Biochemist: How does a small protein grip helices rich in methionine and glutamine, where flexible, greasy side chains lie among amides that need hydrogen-bond partners? The target is the bacterial nucleoid-associated protein D6675_14400, and the design is a 92-residue minibinder.

Target sequence: MGNMQQLMKQAQKMQAEMQKMQEELGNKTVEATAGGGMVTVVANGKQEILSIKIDPEVVDPDDVEMLEDLVLAAVNEAHTRVQEMMAQGMSRITGGLNIPGLM

Starting binder: SGFPLFLLRQFPDGTIQVLAAYLPKERTLELARRAVRIADENPEDNHIILLQVPSGETYFLAYDANGNIVPFEGVEVYDDFEEAVEEAIRRN

Structure prediction before any mutation:
């Protein structure tokens, strides 16, 4: 027999587990590179960019567009890696069950 | 940043299934619509849909086995979950 109070209690538990996961993973970092390591970006689980390191070899005043492309690529890759880390944490909470038809 | 969403289904025998997704903000309305559709297609179950925004706020929508919206004590409950999700996206 279904019990809405039991379901509400489970929902509150899931909310607490999600909050805990976000706190734990929010401080973890990922690293992404572009240009074979010429640009390195570090981000955390809160999607904060913590550092950008650029090798001086890639800095050319006559070709700023290449530097911009490398930084953009590294930042986008860092965001992707954060997304993957958070999705893995979510999967652990649910045992891998996803909403059908989305992912 | 992403918006986690849970769909909790409680079957008539009392067992509970938890489904979840963690998707980019721009896909959150699509996800909310899918969760509501699952609830509507399974009216014999109790459902809770929960969306947590980055600020830490949580939006709840609860359906009982008769399709009635059930209020949660101490949390904001919306008549239309899609409207609630759109507002959450706008505010965050």
């Amino acid at each position: 027999m279904g019990n809405m109070q039991q379901l509400m209690k489970q929902a509150q538990k899931m909310q607490a587990e999600m909050q805990k996961m976000q706190e734990e993973l929010g401080n973890k970092t990922v690293e992404a590179t572009a240009g074979g390591g010429m640009v390195t970006v570090v981000a955390n689980g809160k999607q904060e960019i913590l550092s950008i390191k650029i090798d001086p070899e890639v800095v050319d005043p006559d070709d700023v567009e290449m530097l911009e492309d490398l930084v953009l690529a590294a930042v986008n890759e860092a965001h992707t890696r954060v997304q993957e880390m958070m999705a893995q944490g979510m999967s652990r909470i649910t045992g891998g069950l996803n909403i059908p038809g989305l992912m | 940043s992403g918006f986690p969403l849970f769909l909790l289904r409680q079957f008539p025998d009392g067992t509970i299934q938890v489904l979840a997704a963690y998707l980019p903000k721009e896909r959150t309305l699509e996800l909310a619509r899918r969760a509501v559709r699952i609830a509507d297609e399974n009216p014999e179950d109790n459902h809770i849909i929960l969306l947590q925004v980055p600020s830490g706020e949580t939006y709840f929508l609860a359906y009982d086995a008769n399709g009635n919206i059930v209020p949660f004590e101490g949390v904001e409950v919306y008549d239309d979950f899609e409207e609630a999700v759109e507002e959450a996206i706008r505010r965050n």

Structural biologist: Every structure and binding outcome here is computed rather than measured. In the starting model, the binder lays its sheet against those helices. Its Phe6 touches target Met14, Met18 and Met90, while its Leu8 and Ile48 meet target Leu7 and Ala11.

Biochemist: With that design as the current lead, is binding gained or reduced with L5Q?

Structural biologist: Reduced, and sharply, the prediction says. Binder Leu5, on strand 1, only grazes target Ile99, and the candidate has no reliable bound structure. So faint a contact doesn't explain the loss; perhaps the leucine supports the binder's own fold.

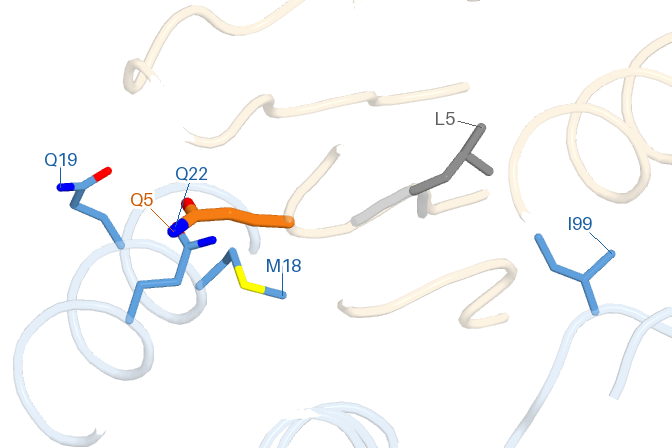
L5Q laid onto the earlier design's pose near target Met18, Gln19, Gln22 and Ile99, with the old side chain gray, the new one orange and target residues blue. Here and below, any dashes link polar atoms that lie close in one sampled model; the text follows the consensus of the predictions, so the two can differ.

Biochemist: Are R9A and F60T together likely to hurt the interaction?

Structural biologist: Yes, they are predicted to hurt it badly. Binder Arg9, on strand 1, has no lasting target contact, while Phe60, on strand 4, rests against target Gln15. The candidate cannot be placed with confidence. Losing the aromatic surface may matter, but the two swaps can't be judged separately.

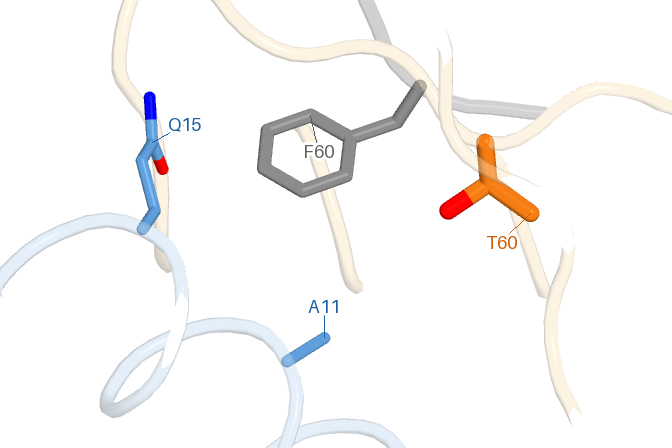
F60T beside target Ala11 and Gln15.

Biochemist: If the current lead acquires P4F and T58S, which way does binding move?

Structural biologist: Upward, in the prediction, and this candidate becomes the current lead. On binder strand 1, Pro4 touches target Met18 and Met90; phenylalanine keeps both and adds Met21, Gln22 and Met86. On strand 4, serine preserves threonine's hydrogen bond to target Gln15. Elsewhere, binder Leu8 and Val18 pick up target Met14, and a few contacts drop away. An aromatic ring suits pliable methionines, though neither swap alone can take the credit.

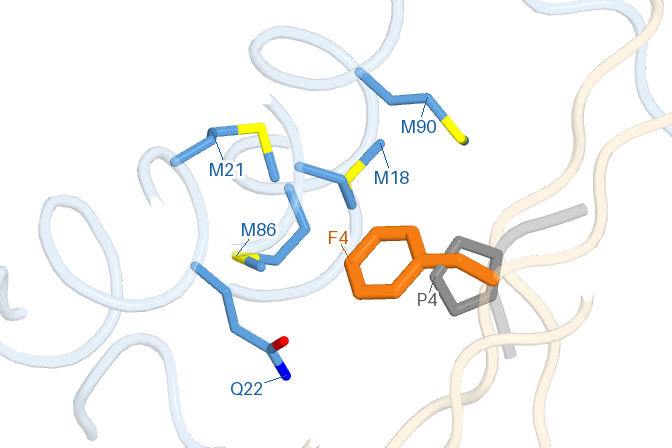
P4F among target Met18, Met21, Gln22, Met86 and Met90.

Biochemist: Is Q52M harmful or helpful to the complex?

Structural biologist: Helpful, as modelled, so it is carried forward. Binder Gln52, on strand 3, touches target Met18 and hydrogen-bonds to Gln22. Methionine gives up that bond but lies along target Gln15, Met18 and Gln19. Glutamines have nonpolar stems, and the broader packing plausibly outweighs a bond that water could also supply.

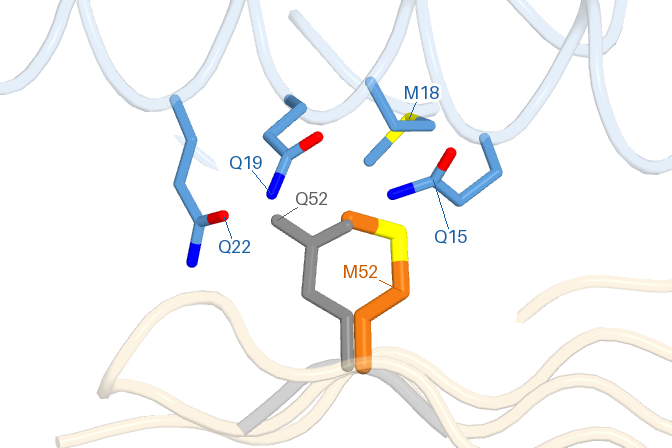
Q52M with target Gln15, Met18, Gln19 and Gln22.

Biochemist: Does L19Q weaken or strengthen binding?

Structural biologist: Neither; predicted binding is steady, and the current lead stands. Binder Leu19, on strand 2, meets Ile99 and Leu102 in the target's tail, while glutamine keeps only Ile99. The Leu102 contact seems dispensable.

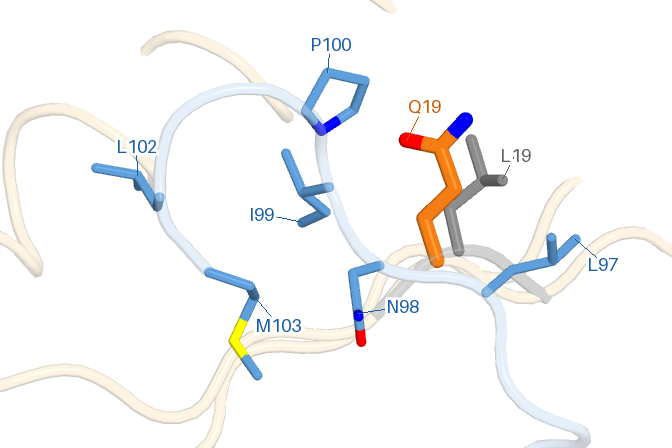
L19Q beside the target's tail, from Leu97 to Met103.

Biochemist: Is anything gained or lost with V70I?

Structural biologist: Computed binding is about unchanged, so valine stays. Either side chain in this binder loop touches target Met8, and the extra carbon finds no new partner. Binder Phe72 also loses touch with target Gln12, at no evident cost.

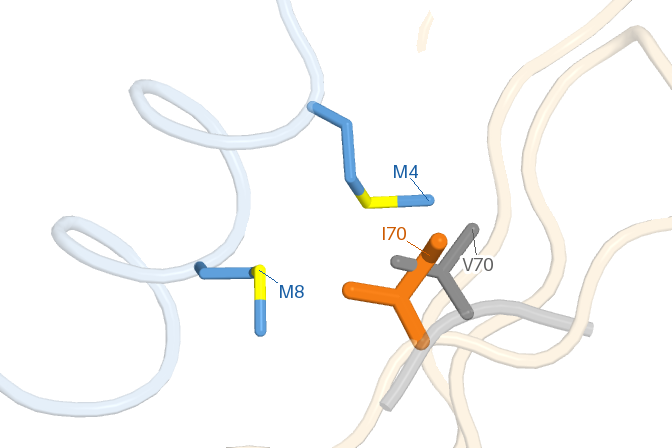
V70I near target Met4 and Met8.

Biochemist: Is V53T likely to hurt the interaction?

Structural biologist: No, it is expected to help, and it joins the current lead. Binder Val53, on strand 3, scarcely reaches target Gln22. With threonine, the backbones of binder Thr53 and Pro54 both hydrogen-bond to that glutamine. The new hydroxyl isn't the partner, so it may work indirectly, by settling the end of the strand.

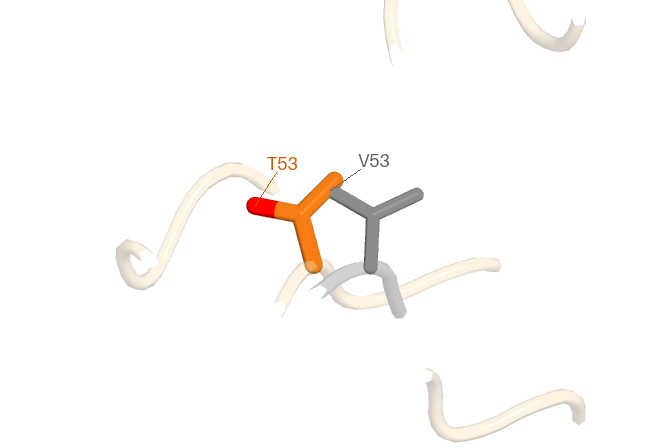
V53T, with no target residue close enough to be drawn.

Biochemist: Suppose the current lead takes on G14L. Where does binding go?

Structural biologist: Steeply downward, by prediction. Binder Gly14, on strand 2, brushes target Met1 and Gly2, and with leucine no dependable pose emerges. Glycine may allow a backbone shape or a close approach that leucine cannot, but the contacts don't settle it.

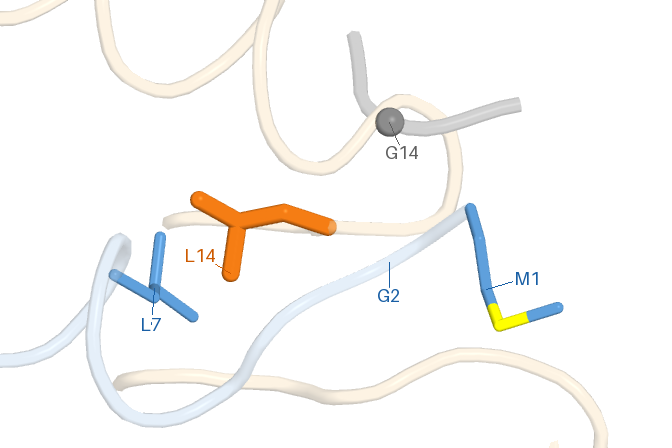
G14L laid onto the earlier design's pose near target Met1, Gly2 and Leu7.

Biochemist: Does Y22F harm or help the complex?

Structural biologist: Neither; it is roughly neutral in the model and isn't kept. Binder Tyr22, on strand 2, lies against target Gln83, Met86 and Met90. Phenylalanine retains these and adds Ala87, suggesting that the ring does the packing and the hydroxyl is optional.

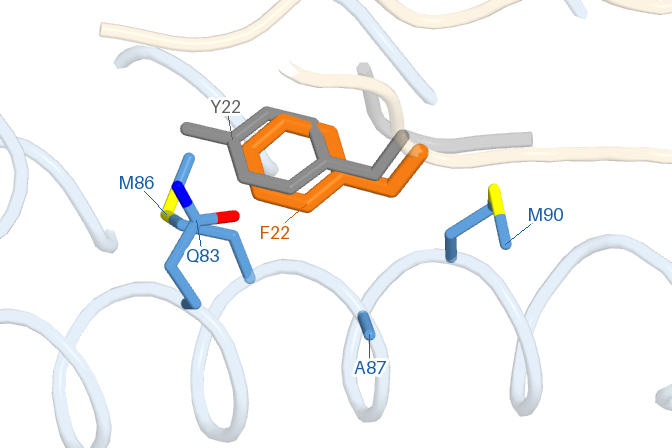
Y22F with target Gln83, Met86, Ala87 and Met90.

Biochemist: Do Q10T and H47G together weaken or strengthen binding?

Structural biologist: Neither, as computed, so the current lead holds. Binder Gln10, on strand 1, hydrogen-bonds to target Gln6 and the backbone of Asn3; threonine keeps only a contact with target Leu7. On binder strand 3, position 47 skims target Met4 and Leu7 as either histidine or glycine. Bonds near a chain end may be worth little, although one swap could mask the other.

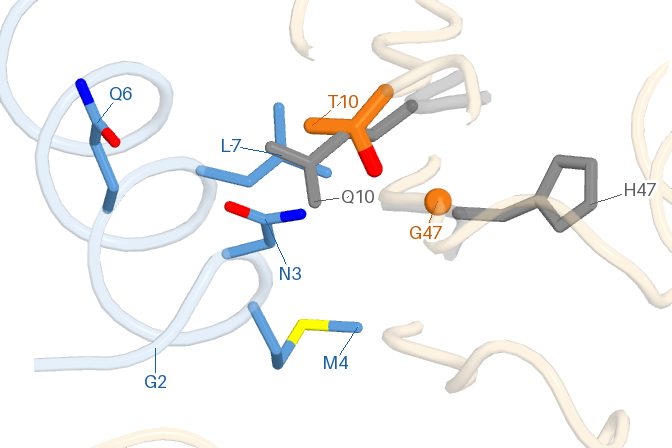
Q10T and H47G near target Gly2, Asn3, Met4, Gln6 and Leu7.

Biochemist: Is binding gained or reduced with I16W?

Structural biologist: Neither; the prediction hardly moves, and isoleucine stays. At this site on binder strand 2, both side chains meet target Leu7 and Gln10. There is apparently room for the larger ring, but it reaches nothing new.

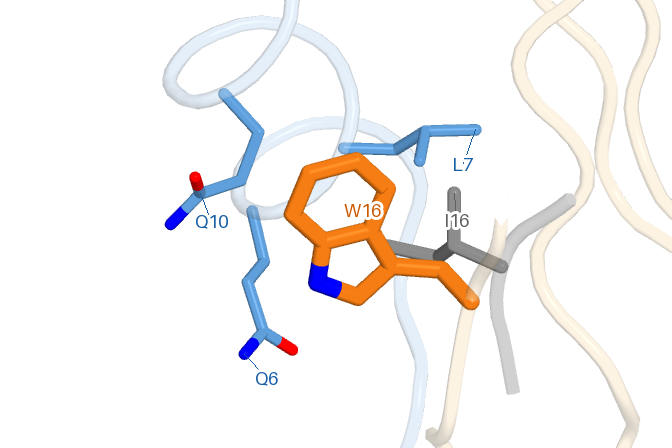
I16W beside target Gln6, Leu7 and Gln10.

Biochemist: Would E73D hurt the interaction?

Structural biologist: No, it is expected to stay the same, and the swap is left out. Glu73, in a binder loop, only brushes target Gln12. The shorter aspartate keeps the charge and makes no consistent contact, so there seems little to lose.

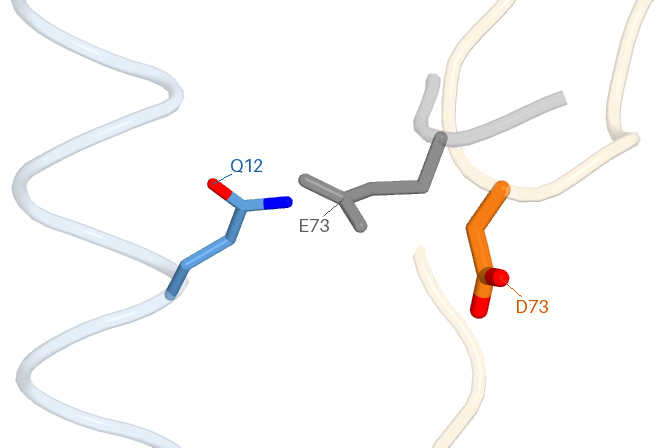
E73D near target Gln12.

Biochemist: If the current lead picks up R34D, which direction does binding take?

Structural biologist: It stays flat in the prediction, so arginine remains. Binder Arg34, on helix 1, leans on Met103 at the target's very end, and aspartate loses that contact. Tolerance of a charge reversal suggests a peripheral position.

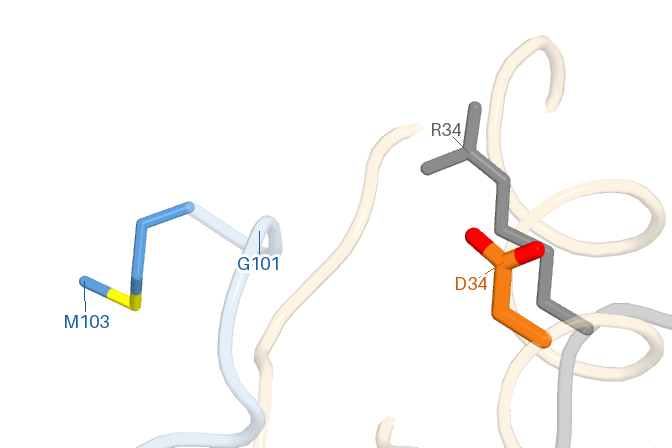
R34D near target Gly101 and Met103.

Biochemist: Is I48V harmful or helpful?

Structural biologist: Roughly neutral, as modelled, and not adopted. Binder Ile48, on strand 3, touches target Met4, Leu7, Met8 and Ala11. Valine lets go of Met4 but holds the rest, which is apparently enough for this nonpolar patch.

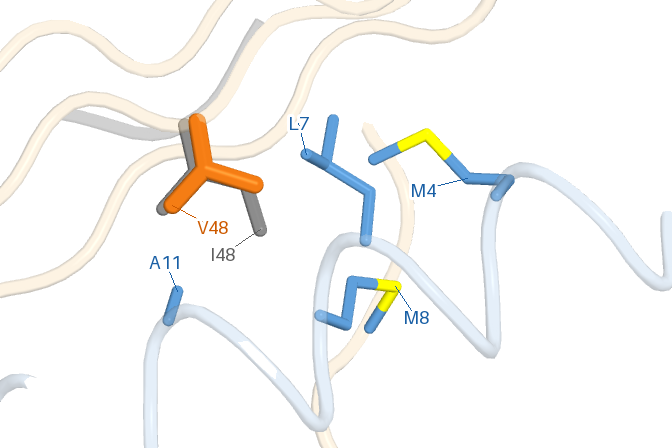
I48V with target Met4, Leu7, Met8 and Ala11.

Biochemist: Does A20L weaken or strengthen binding?

Structural biologist: It greatly weakens predicted binding. Binder Ala20, on strand 2, touches target Met90 and forms a backbone-to-backbone hydrogen bond with Ile99. Leucine reaches target Thr94 as well as Met90, but that bond disappears. Binder Phe4 also loses target Met86, and binder Phe6 loses Met90 and Thr94. The added bulk probably wedges the target helix away from the sheet.

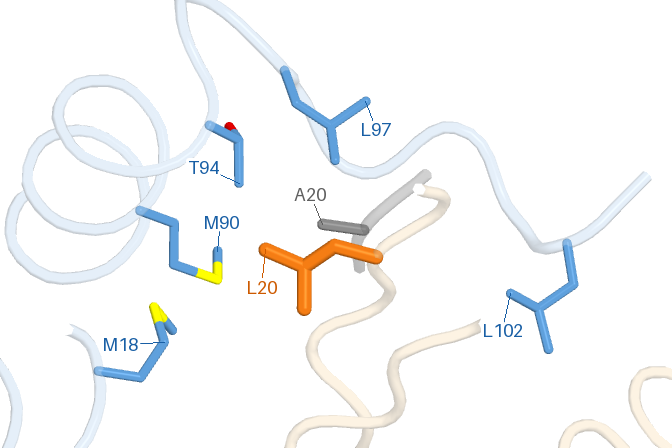
A20L among target Met18, Met90, Thr94, Leu97 and Leu102.

Biochemist: Is binding gained or reduced with A21S plus R27E?

Structural biologist: Neither, by computation, and the current lead is unchanged. Binder Ala21, on strand 2, grazes target Met90 and Ile99, and serine adds only a faint touch on Leu102. Position 27, on binder helix 1, has no stable target contact with either charge. The hydrogen bonds from binder Gln10 to target Gln6 and from binder Pro54 to target Gln22 vanish, so neither looks essential.

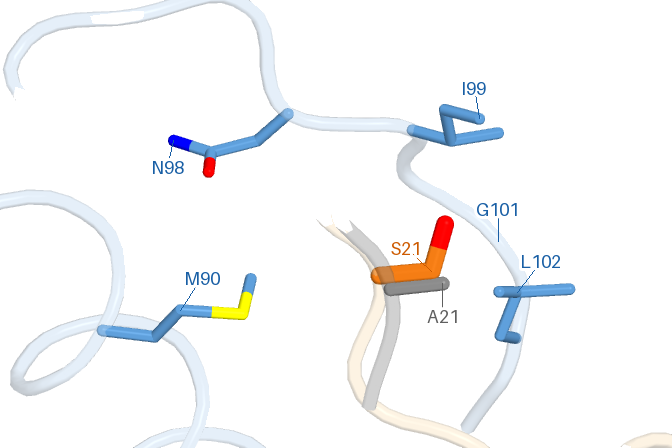
A21S near target Met90, Asn98, Ile99, Gly101 and Leu102.

Biochemist: Is P54Y likely to hurt the interaction?

Structural biologist: Yes, the prediction is that it does. Pro54, in a binder loop, hydrogen-bonds through its backbone to target Gln22; tyrosine rests against target Lys46 instead. The previous candidate loses that same bond without penalty, so the cost may come from giving up proline's rigidity or accommodating the large ring.

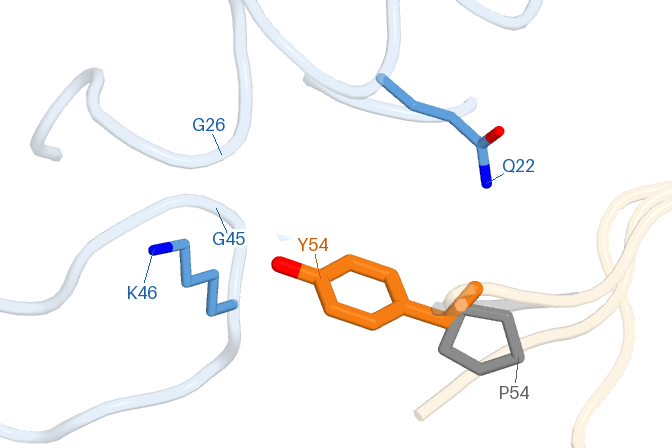
P54Y with target Gln22, Gly26, Gly45 and Lys46.

Biochemist: Which design comes out best overall?

Structural biologist: The one carrying P4F, Q52M, V53T and T58S. It is predicted to bind far better than the start, with a confidently modelled interface.

Its sequence: SGFFLFLLRQFPDGTIQVLAAYLPKERTLELARRAVRIADENPEDNHIILLMTPSGESYFLAYDANGNIVPFEGVEVYDDFEEAVEEAIRRN

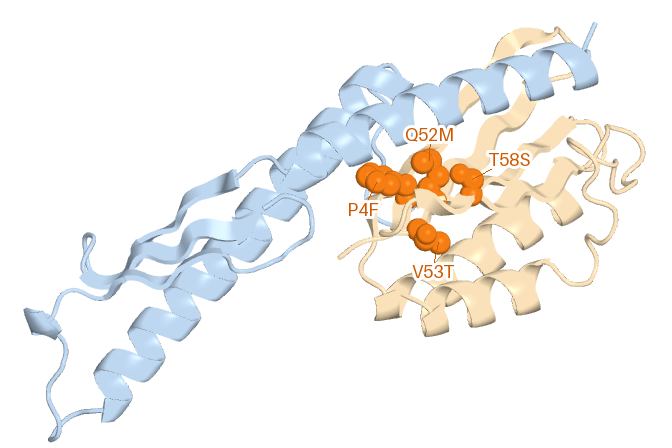
The whole final complex, with the target pale blue, the binder pale orange and the side chains of binder Phe4, Met52, Thr53 and Ser58 as orange spheres.

Biochemist: So what does this target want from a binder?

Structural biologist: The predictions favor a broad, largely nonpolar sheet face set close against its helices. Aromatic rings at binder positions 4, 6 and 22 cover the patch formed by target Met14, Met18, Met21, Met86 and Met90. Hydrophobic side chains at binder positions 8, 16, 48 and 70 cover the stretch from target Met4 to Ala11, with some freedom of size at the latter three.

Along the target's glutamines, the models favor methionine at binder position 52 and threonine at 53, with the backbone bonding to target Gln22. A small hydroxyl residue at binder position 58 and phenylalanine at 60 meet target Gln15, though neither is tested alone. Side-chain contacts with the target's two ends appear to matter less.

The swaps to avoid, by these predictions, are those that add bulk at binder Ala20 or Gly14, put a polar residue at Leu5, replace Pro54 with a large ring, or remove Arg9 and Phe60 together. Binder Leu5 and Gly14 hardly meet the target, so sparse contact alone doesn't make a position safe to change.